Client: The target is ApaG from Anaeromyxobacter dehalogenans: MSTAVTEGIEVTVRSTFRPERSEPGRFLFSYSVRVVNQGEAPAQLVSRHWIIVDANGEREEVVGDGVVGQQPHLEPGEHFEYTSFCVLKTPHGSMRGTYRMVRDDGQAFDATIAPFPLVVPGSLN

The starting antibody Fv is: VH: EVQLVQSGAEVKKPGSSVKVSCKASGGNFRRDVISWVRQAPGQGLEWMGGIIIRYDLTNYAQKFQGRVTITADESTSTAYMELSSLRSEDTAVYYCARAKEFYEPISSWGQGTLVTVSS VL: NFMLTQPHSVSESPGKTVTISCTRSSGSIGDNYVYWYQQRPGSAPTTVIYRNDQRASGVPDRFSGSIDSSSNSASLTISGLKTEDEADYYCQSVDIYDILLVFGGGTKLTVL

How does it sit?

Consultant: Heavy CDR-H2 lies against target strand residues Phe85 and Val87, while light CDR-L1 follows the target loop around Gly69 and Gln70. Salt bridges reach target Arg26, Glu60 and Asp65. All structures and binding outcomes here are computed, not measured. Numbering is sequential along each chain; antibody residues are marked heavy or light, and unmarked residues are ApaG's.

Client: The first mutant combines heavy Y55V and light Y33W. Heavy Tyr55 rests on Val87, and light Tyr33 hydrogen-bonds to the backbone from Gly69 to Gln71.

Consultant: It is predicted to bind worse than the start. The complex cannot be placed reliably, so contacts offer no explanation.

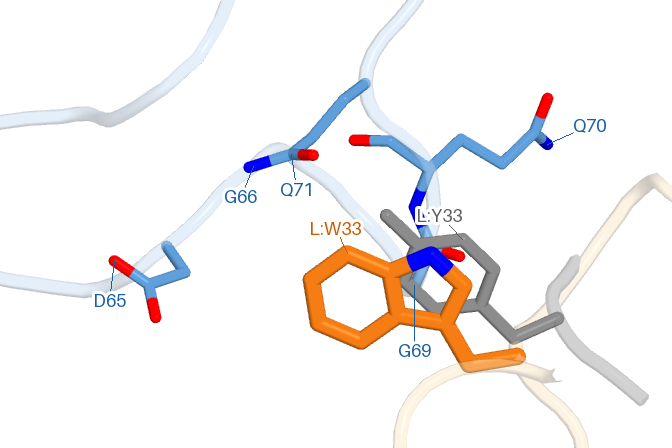
Light Y33W beside Gly69, Gln70 and Gln71, with the old side chain gray, the new one orange and target residues blue. These views use one predicted model apiece and draw its polar contacts as dashes; the text goes by what most predictions agree on, which may be fewer bonds.

Client: What about heavy R31Y and D56E? Heavy Arg31 forms a salt bridge with Glu60, and heavy Asp56 with Arg26.

Consultant: Predicted affinity is lower than the start's. Disturbed charge pairing may be responsible, but there is no trustworthy structure to check.

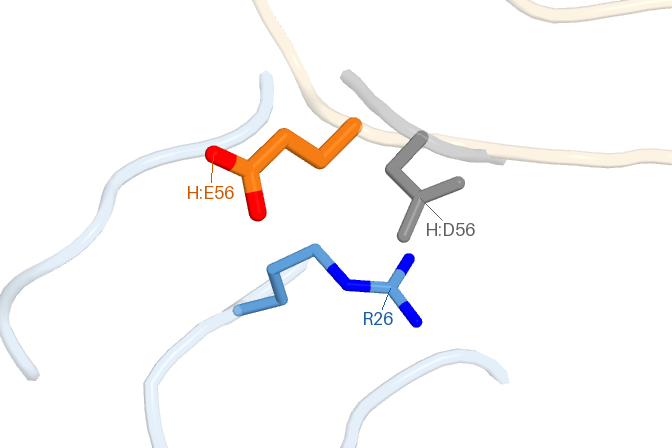
Heavy D56E beside Arg26.

Client: And heavy L57Y with light L100I? Heavy Leu57, in CDR-H2, grazes Leu28 and Phe85; light Leu100 has no lasting contact.

Consultant: This comes out far ahead in the prediction and becomes the running best. Heavy Tyr57 lies against Leu28 and Val87 and hydrogen-bonds to the Arg21 backbone, while light Tyr97 gains a backbone hydrogen bond with Arg18. A ring with a polar tip plausibly suits the edge of this hydrophobic patch. Light Ile100 stays uninvolved in contacts, though it could help indirectly.

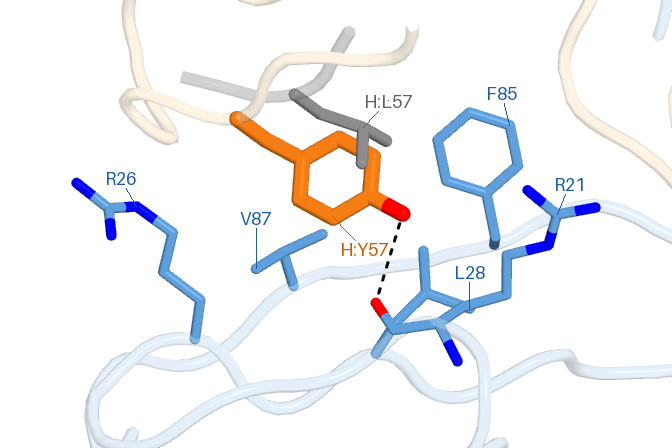
Heavy L57Y among Arg21, Leu28 and Val87.

Client: Next are heavy Y55W and light Y97F, where the tyrosines touch Val87 and Arg18, respectively.

Consultant: The mutant is predicted to bind better, and both mutations carry forward. Heavy Trp55 spreads across Glu60, Phe85, Cys86 and Val87 and hydrogen-bonds to Glu60. Light Phe97 simply keeps the Arg18 contacts, so the broader indole with its NH donor is the likelier contributor, although neither change is isolated.

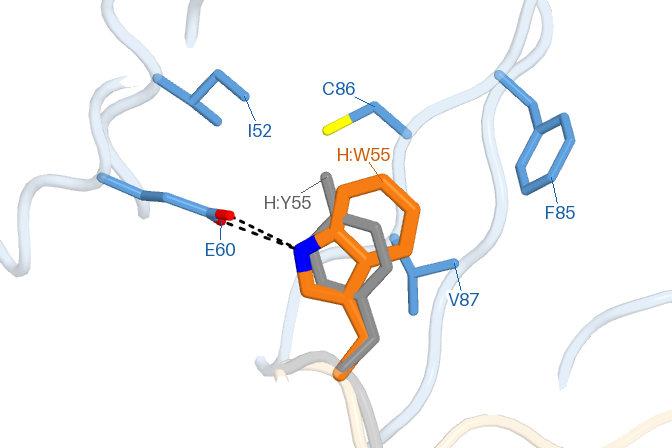
Heavy Y55W with Glu60, Phe85, Cys86 and Val87.

Client: What of light N32D and Y33P, in CDR-L1? Light Asn32 now has no stable contact, while light Tyr33 leans on Gly69 and Gln70 and bonds to their backbone.

Consultant: Predicted affinity is higher, making this the running best. Light Asp32 finds no partner and light Pro33 only brushes Val68, but light Ile96 gains contact with Val68 and Phe85. Perhaps the light loops settle more favorably; the mutated residues' own contacts don't explain the gain.

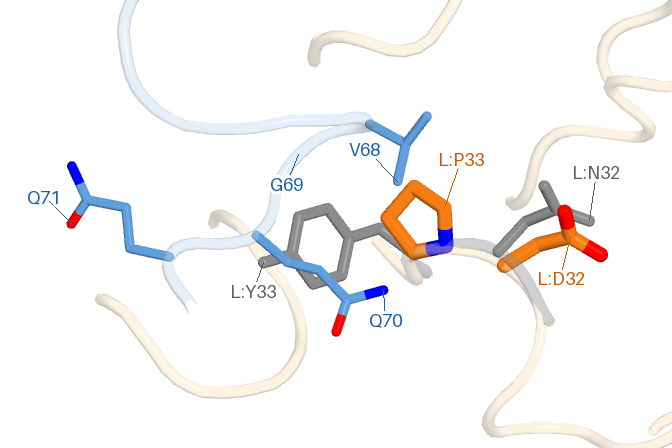
Light Y33P and N32D near Val68, Gly69 and Gln70.

Client: How about heavy W55Y and D56W? Heavy Trp55 covers Glu60 and Phe85 through Val87, and heavy Asp56 pairs with Arg26.

Consultant: That falls far behind the running best in the prediction. Heavy Tyr55 adds a backbone bond to Arg26 but retains only Val87 from the old patch. Heavy Trp56 lies against Arg26 without a salt bridge. Reduced coverage and lost charge pairing may both contribute.

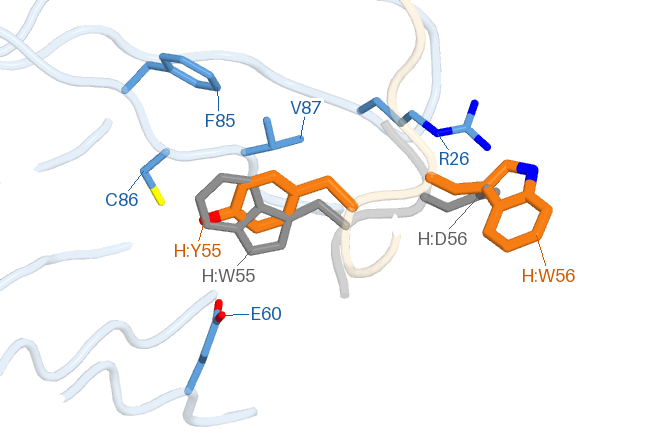
Heavy W55Y and D56W with Arg26, Glu60, Phe85 and Val87.

Client: Suppose the same heavy W55Y comes with light F97E, replacing the CDR-L3 ring against Arg18?

Consultant: It is predicted to bind worse. Light Glu97 forms a salt bridge with Arg18, but heavy Tyr55 reaches only Val87. The new charge pair apparently cannot make up for the lost aromatic contacts.

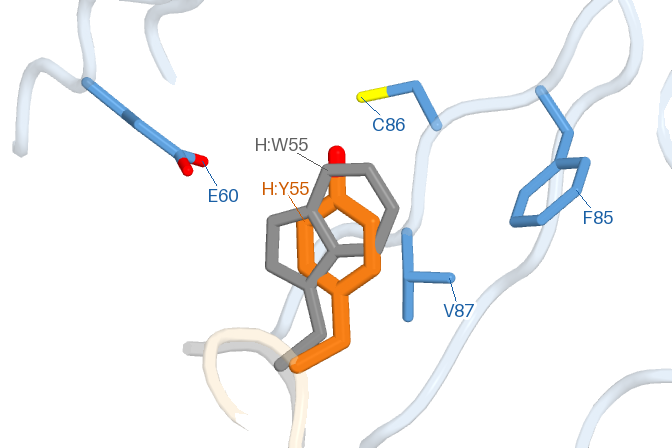
Heavy W55Y beside Glu60, Phe85, Cys86 and Val87.

Client: Take heavy Y57I and F102I. Heavy Tyr57 meets Arg21, Leu28 and Val87; heavy Phe102, in CDR-H3, sits on Phe85.

Consultant: Predicted affinity is much lower. Heavy Ile57 merely skims Leu28 and Val87, without the Arg21 hydrogen bond, and heavy Ile102 has no persistent contact. Hydrophobicity alone seems insufficient without the rings' reach, though the two losses cannot be separated.

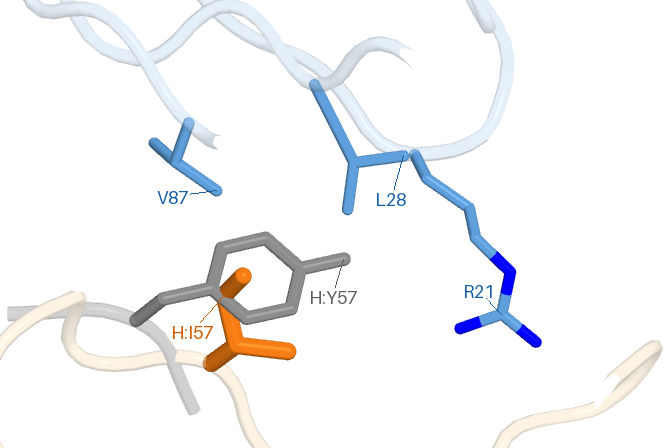
Heavy Y57I near Arg21, Leu28 and Val87.

Client: And heavy R31S with Y57N? These replace the arginine paired with Glu60 and that same tyrosine over Leu28 and Val87.

Consultant: This mutant is predicted to bind far worse. Heavy Ser31 lets go of Glu60, which heavy Arg30 picks up, and heavy Asn57 hardly reaches the hydrophobic patch. Heavy Trp55 also loses its Glu60 hydrogen bond. Asparagine is probably too short and polar to replace the ring.

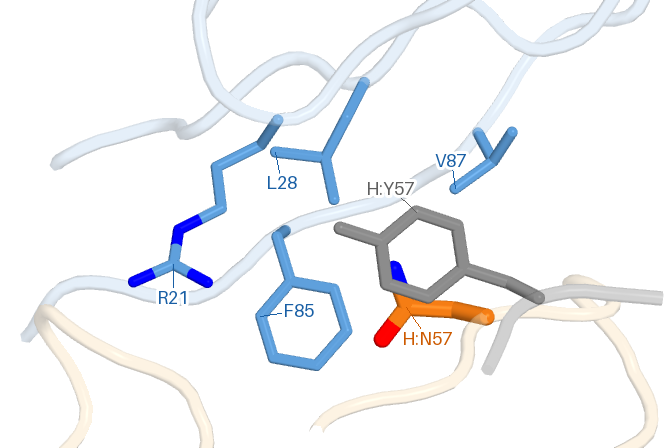
Heavy Y57N with Arg21, Leu28, Phe85 and Val87.

Client: What happens with heavy R31K and E101Q? The original residues form salt bridges with Glu60 and Arg48, respectively.

Consultant: Predicted affinity is about unchanged, so the running best stays. Heavy Lys31 holds no steady contact, and heavy Gln101 just grazes Arg48 and Val62. Heavy Arg30 again takes up Glu60, suggesting that neighboring charges can compensate.

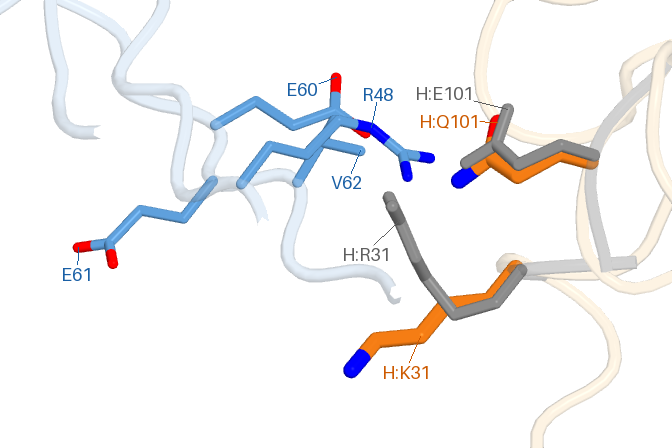
Heavy E101Q and R31K near Arg48, Glu60 and Val62.

Client: Consider heavy D56G and E104L, replacing the acidic partners of Arg26 and Arg48.

Consultant: The prediction is roughly level, and neither is kept. Heavy Gly56 retains the backbone bond to Arg26, while heavy Leu104 brushes Gly69. Both salt bridges go, possibly offset by new hydrogen bonds from heavy Trp55 to Arg26 and light Arg51 to Val68.

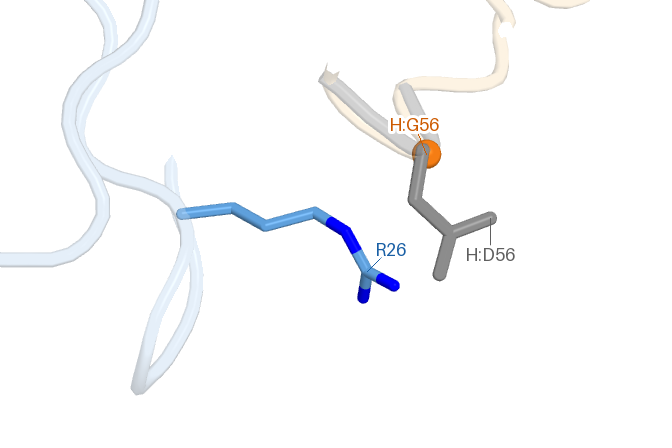
Heavy D56G beside Arg26.

Client: What about light R51H and I96S? Light Arg51, in CDR-L2, bonds to the Gly69 backbone, and light Ile96 touches Val68 and Phe85.

Consultant: It is predicted to bind about as well, leaving the running best in place. Light His51 still rests on Gly69, while light Ser96 only skims Thr83. New contacts, including light Gly30 with Gln70, may balance the losses.

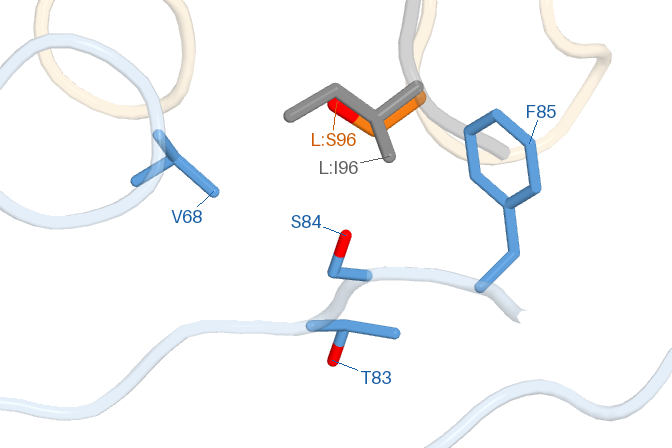
Light I96S near Val68, Thr83 and Phe85.

Client: How do heavy W55V and light I99M fare? The tryptophan spans Glu60 and Phe85 through Val87; the isoleucine touches Phe85.

Consultant: They come out far behind in the prediction. Light Met99 reaches Arg21, Leu28 and Phe85, but heavy Val55 keeps only Val87, and heavy Arg54 loses its Glu60 salt bridge. As with tyrosine, the likely problem is giving up the indole's coverage and hydrogen bond.

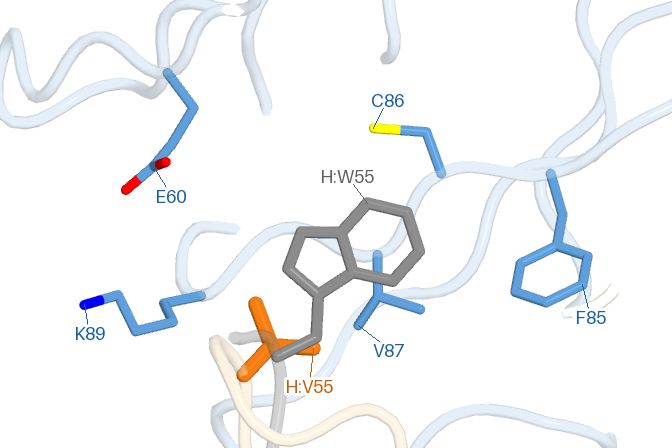
Heavy W55V with Glu60, Phe85, Cys86 and Val87.

Client: And heavy E104Y with light P33I? Heavy Glu104 pairs with Arg48, while light Pro33 scarcely meets Val68.

Consultant: Predicted affinity is similar, and the running best stands. Heavy Tyr104 bonds to the Asp65 backbone and touches Gly69; light Ile33 lies against Gly69 and Gln70. These gains seem to trade evenly against lost contacts with Arg48 and elsewhere.

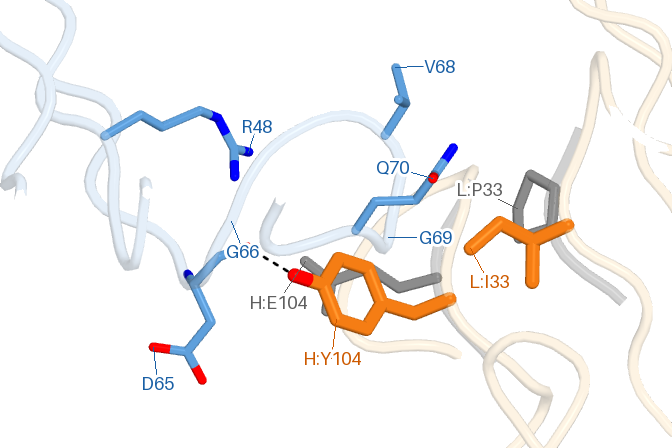
Heavy E104Y and light P33I among Arg48, Asp65, Gly69 and Gln70.

Client: What of heavy F102P and light R51L? The phenylalanine sits on Phe85, and the arginine bonds to Gly69.

Consultant: The mutant is predicted to bind far worse, with no dependable arrangement on the target. Proline removes the aromatic ring and might distort CDR-H3, while leucine's side chain cannot hydrogen-bond, but either explanation is conjecture.

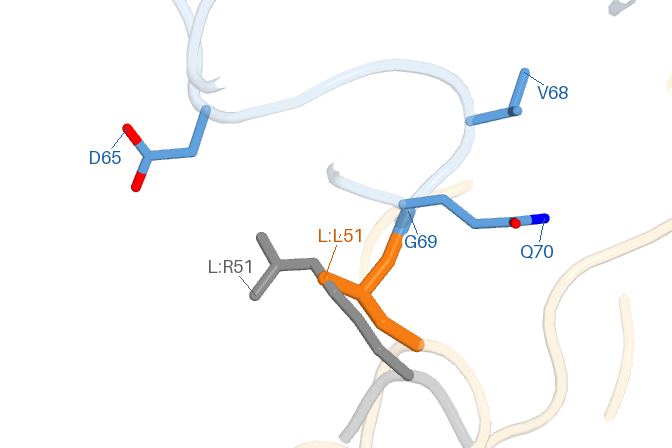
Light R51L near Asp65, Val68, Gly69 and Gln70.

Client: Which design is best overall?

Consultant: The one carrying heavy Y55W and L57Y with light N32D, Y33P, Y97F and L100I. It is predicted to bind far better than the start, with a confidently modelled interface.

Its sequence is: VH: EVQLVQSGAEVKKPGSSVKVSCKASGGNFRRDVISWVRQAPGQGLEWMGGIIIRWDYTNYAQKFQGRVTITADESTSTAYMELSSLRSEDTAVYYCARAKEFYEPISSWGQGTLVTVSS VL: NFMLTQPHSVSESPGKTVTISCTRSSGSIGDDPVYWYQQRPGSAPTTVIYRNDQRASGVPDRFSGSIDSSSNSASLTISGLKTEDEADYYCQSVDIFDIILVFGGGTKLTVL

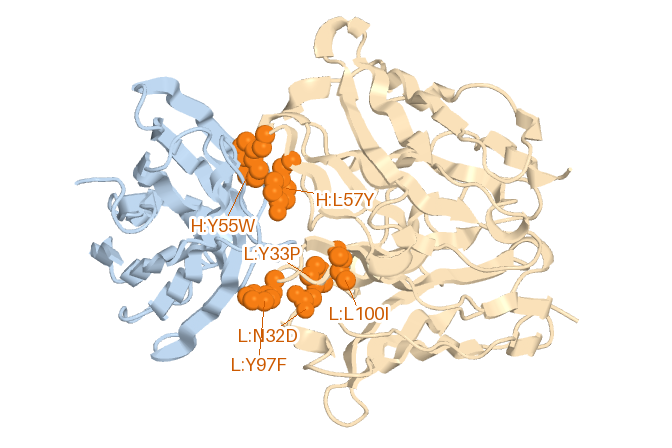
The final complex, with ApaG pale blue, the antibody pale orange and side chains that differ from the start as orange spheres.

Client: So what does this target want from a binder?

Consultant: The predictions favor aromatic coverage of Leu28, Phe85 and Val87: tryptophan at heavy 55, also bonding to Glu60; tyrosine at heavy 57, reaching the Arg21 backbone; and phenylalanine at heavy 102. Smaller residues there are best avoided, since every mutant shrinking one comes out behind in the prediction, although paired mutations leave individual contributions uncertain.

Around that core, complementary charges meet Arg26, Arg48 and Glu60, but individual salt bridges appear replaceable. Heavy 104 and light 33 and 96 accept quite different side chains. The predictions favor varying this rim while preserving the central rings.